# A helical minibinder against malonyl CoA-acyl carrier protein transacylase

The starting design is a 63-residue minibinder that lays its second helix along the target, with support from its third. The target is malonyl CoA-acyl carrier protein transacylase from Gammaproteobacteria, an enzyme of fatty acid synthesis.

Target sequence: MTDLCLFPGQGSQAPGMGKELFDRYPHLIKNASDCLGYDVKDKCLTASASDLARTEVTQPLLYLVSALSYLHHVQETGVVPEYLAGHSLGEYVALFAAGCFDFMSGLEIVAERGRLMSEVSGGSMFAVVGLPPEDIIDQLNQLSFDQLTIANYNDHSQTVIAGYCQDAQKLQDSLCAAGAKHVIPLKVSACFHTHYMKSTAEQLAAFLSRYRLSSPRIKVVANLTGQPYKPGDDVADILVKQVYSPVLWLQSMEYVLPKVDSWSELGPGKVLTGIVTRIQNSLTSSPIA

Starting design: MTPEEYLEMLLKKKRKLRKQIDETDDEELMGKYHRQYFYTMVKIIVHYDKYDLDIDELMEILK

Computed backbone of the complex, before any changes:
């Protein structure tokens, strides 16, 4: 039986996340708290949704909860997946699971990634539902939204655009008039996964030079390419490029879902479960003669 | 079995699986050994956490 484990990105955090895990791994939690400089259990269980939504808080705590979820899953089932994939920061959990770096190194890296990405301000991100990416691009060009580009291909009908936007209401009205069902401003003032993040990515590259990132020993489908990491790939370079490049989640799932018998989302929430279920239903419906 | 004896068994199994991976040319068999290797590594991580063992030792083992 061929299994796939999925790890969520920013947006899946919630107050109370990890509640069932912290007492199972008390010393990993103690080490994580020492690393981050605060009580991580208390933060996950008692912080407000808005505090947990701060990028520099979200990223390390999502990594922690999702990595513990993976350890617990393997411990309970005895099953190690053949494929791993994570959405944005979730790829770091996949790489930990694949043996690219140890638990603590991954936590340190994601904490710095979150800090660096949190320093970018003034940008906007919008989830566009119900309009294909090619039509979104046509509308952005026609309306001279020259500073917006695709940041995420999440599923066939959900695409995230990001960058700088002078008139969010005009953008929303125009995309909906063109056929979008919803245009949802995301609660971040940033432009993740666009070329505007290149300076941030260079700072991440400098930080990553402290670490030895081994090639994954379990297949990890990369957000950058929509394909597994290859032998000899520079893992650090791929992770640096990921910060300023679109997340090819749809393409990743179209590659891997036909190759697996089952999949599970490990971490808080069910955001990826919803996305992947829609992609999977599309794959099974299309080839009917 | 004592905690020390159990850990020693896991480390011996890890070394054996590493040798089997290095010696096999069969891609399907190599994939099987890799999965067993990572399962053993998870058990080592859990064992270190359960008994509050030295994290620096664990990091060295996980290399």
């Amino acid at each position: 039986m061929t299994d796939l484990c999925l790890f969520p990105g920013q947006g899946s955090q919630a107050p109370g996340m990890g509640k069932e895990l912290f007492d199972r791994y008390p010393h990993l939690i103690k080490n994580a708290s020492d690393c981050l400089g605060y009580d991580v259990k208390d933060k996950c269980l008692t912080a407000s949704a808005s505090d947990l939504a701060r990028t520099e808080v979200t990223q390390p705590l999502l990594y922690l909860v999702s990595a513990l979820s993976y350890l617990h899953h393997v411990q309970e089932t005895g099953v190690v997946p053949e494929y791993l994939a994570g959405h944005s920061l979730g790829e770091y959990v996949a790489l930990f699971a694949a043996g690219c770096f140890d638990f603590m190194s991954g936590l340190e890296i994601v904490a710095e990634r979150g800090r660096l990405m949190s320093e970018v301000s003034g940008g906007s991100m919008f989830a566009v539902v119900g309009l294909p990416p090619e039509d979104i691009i046509d509308q952005l060009n026609q309306l001279s939204f020259d500073q917006l580009t695709i940041a995420n291909y999440n599923d066939h009908s959900q695409t995230v655009i990001a960058g700088y936007c002078q008139d969010a209401q005009k953008l929303q009205d125009s995309l909906c008039a063109a056929g979008a069902k919803h245009v949802i401003p995301l609660k971040v003032s940033a432009c993740f996964h666009t070329h505007y993040m290149k300076s941030t990515a260079e700072q991440l590259a400098a930080f990553l030079s402290r670490y030895r990132l081994s090639s994954p020993r379990i297949k990890v489908v990369a957000n950058l390419t929509g394909q597994p990491y290859k032998p000899g790939d520079d893992v650090a370079d791929i992770l640096v490029k990921q910060v300023y490049s679109p997340v090819l989640w749809l393409q990743s799932m179209e590659y891997v879902l036909p190759k697996v018998d089952s999949w599970s989302e490990l971490g808080p929430g069910k955001v990826l479960t919803g996305i992947v279920t829609r992609i999977q239903n599309s794959l099974t419906s299309s080839p009917i003669a | 079995m004592t905690p020390e004896e159990y850990l020693e068994m896991l480390l011996k199994k890890k070394r054996k699986l590493r040798k089997q991976i290095d010696e096999t040319d069969d891609e399907e068999l190599m994939g099987k050994y890799h999965r067993q290797y990572f399962y053993t590594m998870v058990k080592i991580i859990v064992h270190y956490d359960k008994y509050d063992l030295d994290i620096d030792e664990l990091m060295e083992i996980l290399k």

On binder helix 2, Phe38, Tyr39, Val42, Ile45 and Val46 cover a largely nonpolar surface that includes the target's Leu71, Val74 and Val80. At one end of this stripe, binder Arg35 forms a salt bridge with target Glu82; at the other, binder Asp49 hydrogen-bonds to the backbone of target His27 and Leu28. From binder helix 3, Ile55 meets the target's Asn31 and Met104, and Met59 meets its Asp102.

All structures and effects on binding here are computational judgments, not measurements. Each variant is made from the best design so far, the incumbent, and compared with it.

## Aspartate 49 to tryptophan

In the presence of tryptophan at 49, predicted binding appears greatly diminished. The aspartate nestles against target Tyr25, His27 and Leu28, whereas the variant cannot be placed reliably. Probably the bulky indole neither fits there nor replaces the carboxylate's hydrogen bonds. Asp49 stays.

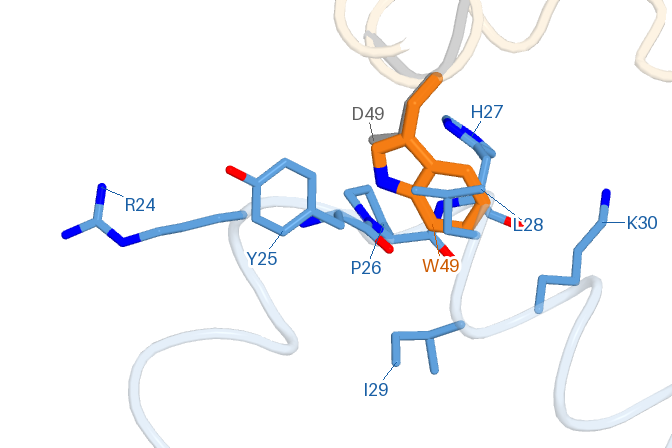
Aspartate 49 to tryptophan, overlaid on the earlier pose near target Tyr25, His27 and Leu28, with the old side chain gray, the new one orange and target residues blue. In every panel, a dashed line is a polar contact in that particular model; the text follows the consensus of the predictions, so the two can differ.

## Lysine 63 to arginine

Computed affinity after this change stands above that of the incumbent. The terminal lysine grazes target Arg217, while the arginine brushes target Asp102, and binder Met59 gains contact with target Met104. A positive charge may sit better near an acid, though the contact is marginal. Arg63 is carried forward.

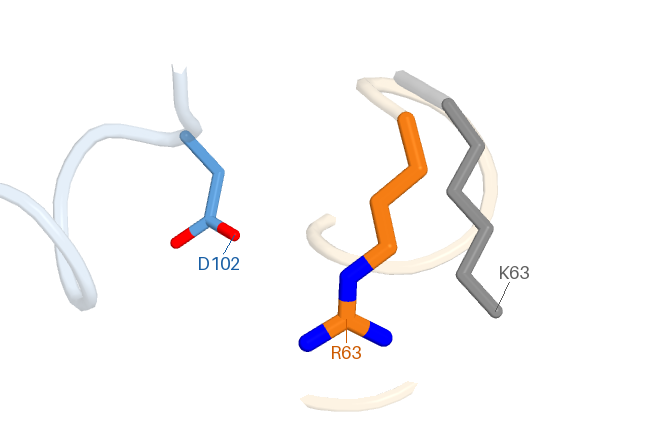
Lysine 63 to arginine, with target Asp102.

## Arginine 63 to phenylalanine

If we put phenylalanine there instead, we see much looser binding in the prediction. The ring lies against target Gly99, Phe101 and Asp102, but binder Ile55 loses target Asn31 and binder Met59 loses target Met104. Seating the terminus seems to come at the expense of helix 3, and the arginine remains.

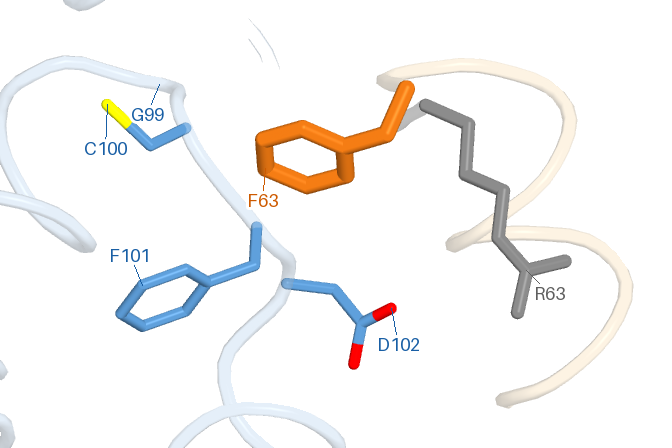
Arginine 63 to phenylalanine, beside target Gly99, Phe101 and Asp102.

## Phenylalanine 38 to tryptophan

If tryptophan is introduced at 38, binding is expected to weaken. The phenylalanine sits among target Val80, Ala98, Gly99, Arg217 and Ile218. The larger ring gives up Ala98 and Ile218, suggesting a poorer fit, and binder Ile55 parts from target Asn31. We keep Phe38.

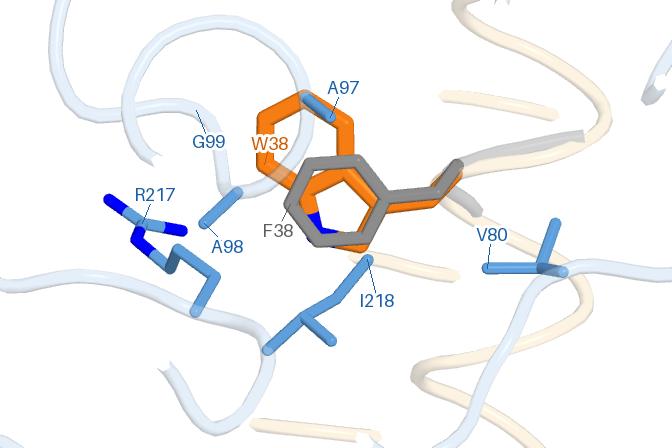
Phenylalanine 38 to tryptophan, among target Val80, Ala98, Gly99, Arg217 and Ile218.

## Arginine 35 to glutamine

With glutamine in place at 35, the modelled binder plausibly holds the target about as well as before. In this incumbent, Arg35 only skims target Val80, without the starting salt bridge. Glutamine rests on Val80 and hydrogen-bonds to its backbone, perhaps merely repaying the cost of shedding water. The incumbent stands.

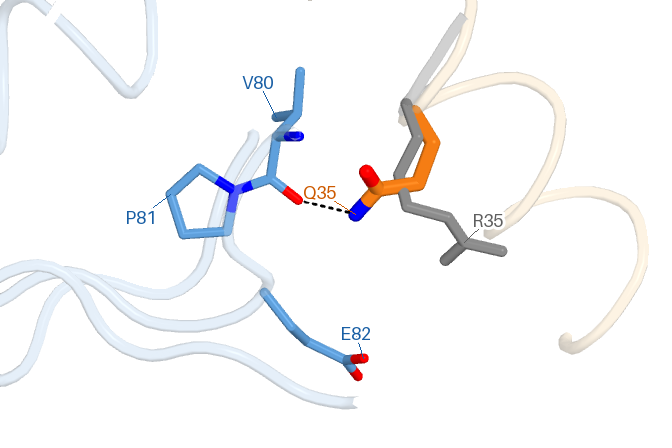
Arginine 35 to glutamine, with target Val80, Pro81 and Glu82.

## Histidine 34 to aspartate

With aspartate present at 34, computed binding appears diminished. The histidine hardly reaches target Arg217, while the aspartate forms a salt bridge with it, so the contacts do not explain the loss. In general, an ion pair need not repay the desolvation of its charges. The change is dropped.

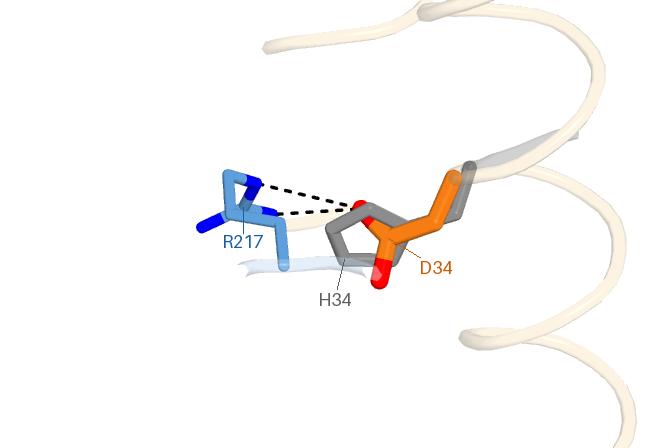
Histidine 34 to aspartate, with target Arg217.

## Aspartate 49 to valine

Predicted affinity after the change to valine falls far below the incumbent's. As with tryptophan, no dependable binding position emerges. Since a small and a large nonpolar residue fare alike, the likely cause is losing the aspartate's hydrogen bonds to the target backbone. Asp49 is retained.

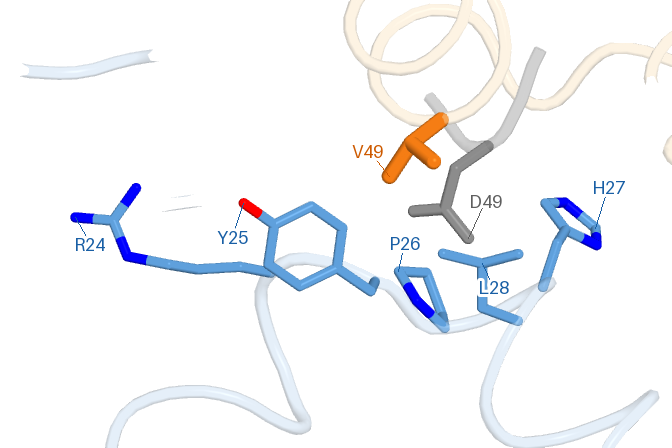
Aspartate 49 to valine, beside target Arg24 through Leu28.

## Methionine 59 to phenylalanine

If we introduce phenylalanine at 59, we see tighter predicted binding. Both side chains lie against target Asp102 and Met104, but a rigid ring may cover that surface better than a flexible chain. Binder Arg63 also comes near target Arg212, a like-charge pairing unlikely to help. Phe59 joins Arg63 in the incumbent.

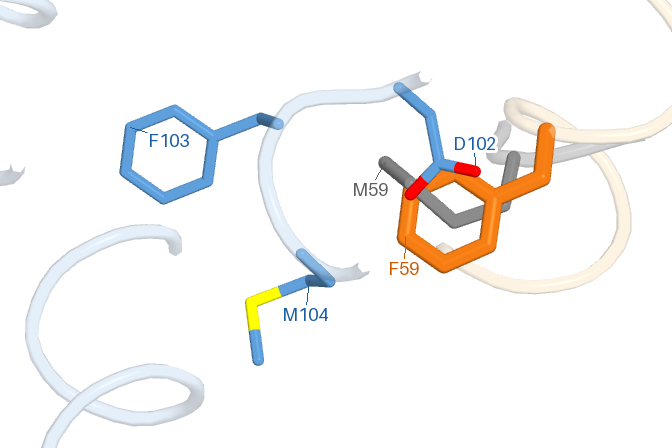
Methionine 59 to phenylalanine, with target Asp102, Phe103 and Met104.

## Lysine 50 to threonine

If threonine goes in at 50, binding is predicted to weaken. Either residue makes only glancing contact with target His27, so the interface offers no clear reason. Threonine's lower helix propensity could matter next to binder Asp49. Lys50 stays.

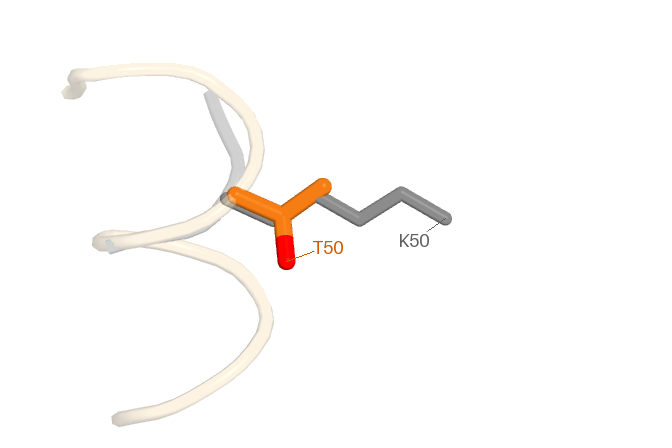
Lysine 50 to threonine, with no target residue near enough to draw.

## Histidine 34 to tyrosine

With tyrosine in place at 34, the binder is predicted to hold the target far better. Where histidine only grazes target Arg217, tyrosine fits against target Ala98, Gly99, Arg217 and Ile218 and hydrogen-bonds to the backbone of Ala97 and Gly99. A ring tipped with a hydroxyl seems well matched to this mix of packing surface and exposed backbone.

The binder also shifts. Its Phe38 leaves target Ala98, Arg217 and Ile218 and reaches target Tyr70, while binder Met30 and Arg35 pick up target Arg217 and Ile218, respectively. This variant becomes the incumbent.

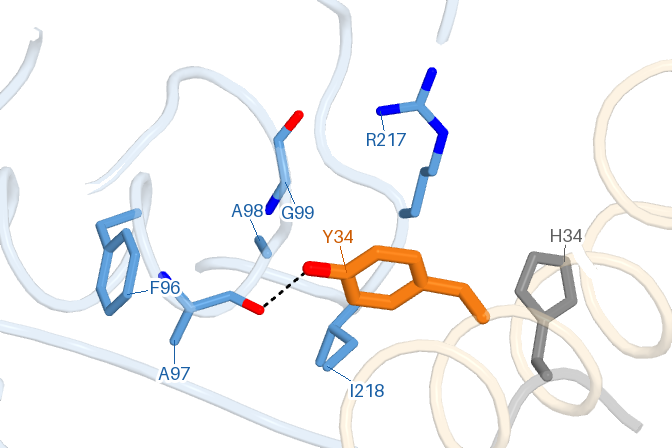
Histidine 34 to tyrosine, among target Ala97, Ala98, Gly99, Arg217 and Ile218.

## Arginine 35 to threonine

In the presence of threonine at 35, modelled binding drops sharply. In the shifted pose, arginine stretches across target Val80, Glu82 and Ile218; threonine keeps only Val80. Reach probably matters, which fits the tolerance of the longer glutamine, although that was in the earlier pose. Arg35 remains.

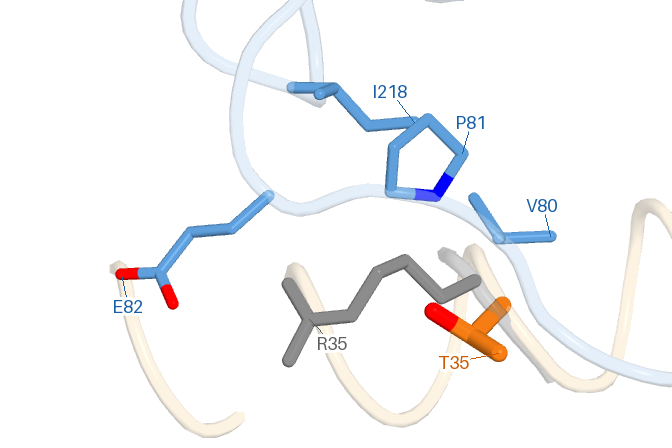
Arginine 35 to threonine, with target Val80, Glu82 and Ile218.

## Glutamate 27 to isoleucine

Expected affinity after this change stands about level with the incumbent's. Both residues rest on target Pro231, suggesting that this edge of the interface cares little whether its partner is charged or nonpolar. The change is not carried forward.

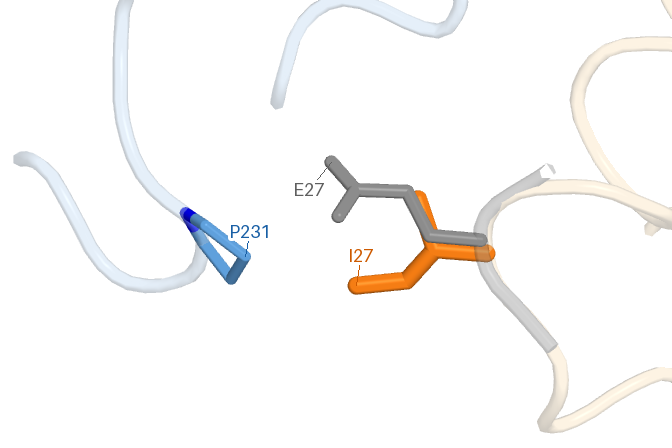
Glutamate 27 to isoleucine, with target Pro231.

## Methionine 30 to phenylalanine

If we introduce phenylalanine at 30, the prediction shows looser binding. The ring takes over methionine's contact with target Arg217, but binder Arg35 loses target Ile218. The flexible chain may accommodate the neighbouring packing more easily, and Met30 stays.

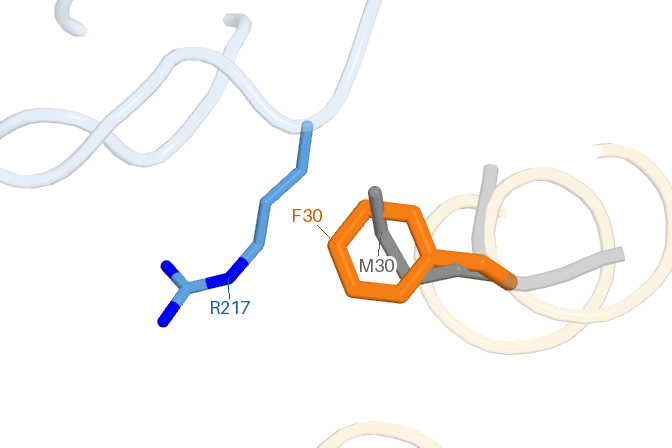
Methionine 30 to phenylalanine, with target Arg217.

## Leucine 62 to phenylalanine

If phenylalanine is introduced at 62, binding is expected to weaken greatly. Leucine lightly touches target Leu28 and Asp102; the ring brushes only Asp102, and binder Phe59 loses target His27. A new salt bridge from binder Glu28 to target Lys219 and a hydrogen bond from binder Asp49 to target His27 do not compensate. The added bulk may unsettle helix 3, and we keep leucine.

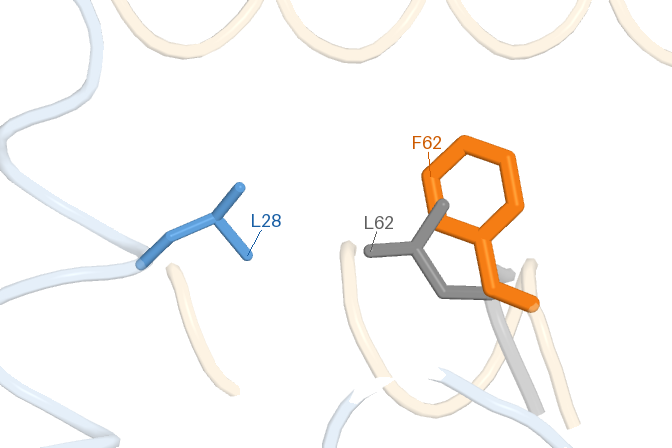
Leucine 62 to phenylalanine, with target Leu28.

## Tyrosine 34 to tryptophan

With tryptophan in place at 34, the modelled binder plausibly binds worse. The indole retains only target Arg217 and loses tyrosine's backbone hydrogen bonds. The pose shifts, returning binder Phe38 to target Ala98, Gly99 and Arg217 and undoing the neighbouring contacts that came with tyrosine. Aromatic bulk alone seems insufficient, and Tyr34 remains.

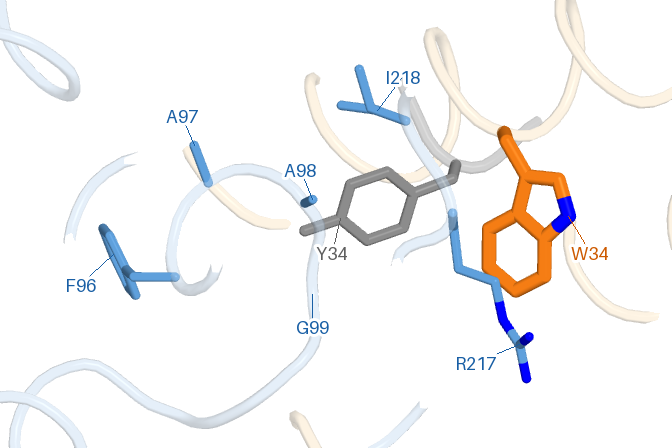
Tyrosine 34 to tryptophan, among target Ala97, Ala98, Gly99, Arg217 and Ile218.

## Valine 46 to alanine

In the presence of alanine at 46, predicted binding appears essentially unaffected. Valine leans on target Gln75, which alanine scarcely reaches, and binder Tyr39 and Asp49 lose packing against target Val74 and His27, respectively. These particular contacts apparently contribute little. The incumbent keeps Val46.

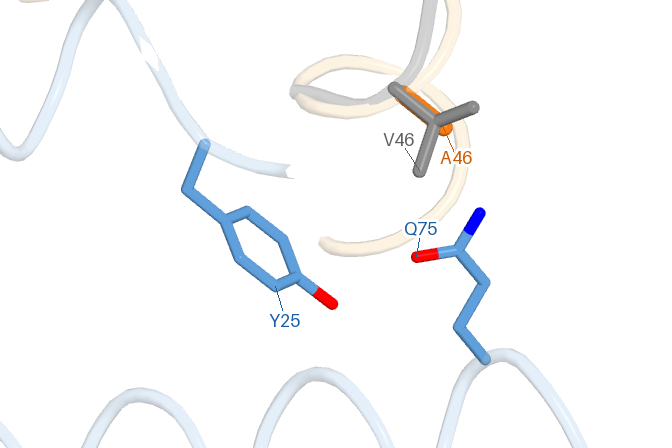
Valine 46 to alanine, with target Tyr25 and Gln75.

## Leucine 62 to threonine

Computed affinity after the change to threonine stands far below the incumbent's. As with phenylalanine, the faint contact with target Leu28 goes, that with target Asp102 persists, and binder Glu28 pairs with target Lys219. Binder Tyr39 also loses target Val74. These small differences hardly explain so large a loss; leucine's shape may help to position helix 3. Leu62 stays.

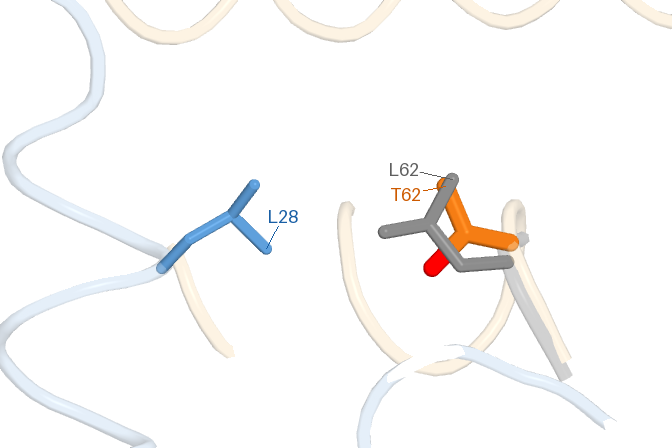
Leucine 62 to threonine, with target Leu28.

## The design with tyrosine 34, phenylalanine 59 and arginine 63

The best design combines lysine 63 to arginine, methionine 59 to phenylalanine and histidine 34 to tyrosine. It is predicted to bind far better than the start, and its interface is modelled with confidence.

Final design: MTPEEYLEMLLKKKRKLRKQIDETDDEELMGKYYRQYFYTMVKIIVHYDKYDLDIDELFEILR

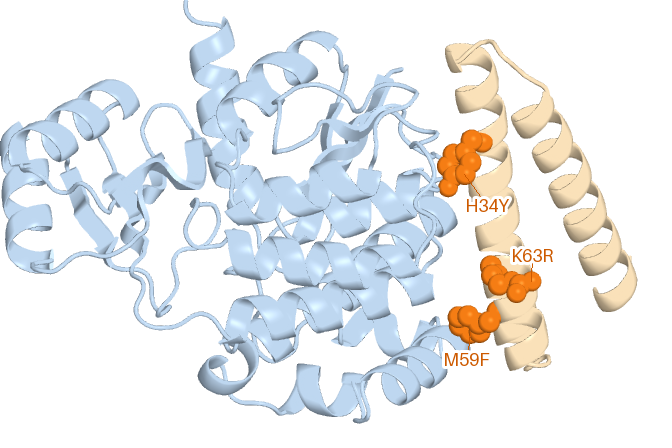
The whole final complex, with the target pale blue, the binder pale orange and the side chains that differ from the start as orange spheres.

## What this target wants from a binder

The predictions favor a helix fastened to the target's backbone on either side of a nonpolar stripe. On one side, binder Tyr34 bonds to target Ala97 and Gly99, outperforming histidine and tryptophan, while aspartate there does worse than histidine. On the other, binder Asp49 bonds to target His27. Between them, position 38 prefers phenylalanine to tryptophan, at least in the earlier pose, and that ring ends up among target Tyr70, Leu71, Val74, Val80 and Phe96.

Around this core, the favored binder has a long side chain at 35, a flexible methionine at 30, and a phenylalanine at 59 that finishes against target His27, Leu28, Asn31 and Met104. Binder Lys50, Leu62 and Arg63 are worth keeping despite little direct contact, whereas 27 tolerates isoleucine and 46 tolerates alanine.

The predictions argue against nonpolar replacements at 49, tryptophan at 34 or 38, phenylalanine at 30, 62 or 63, and threonine at 35, 50 or 62. An extra salt bridge or a bigger ring is no guarantee of better computed binding. What they favor most is a side chain that fits its site and satisfies the target's exposed backbone.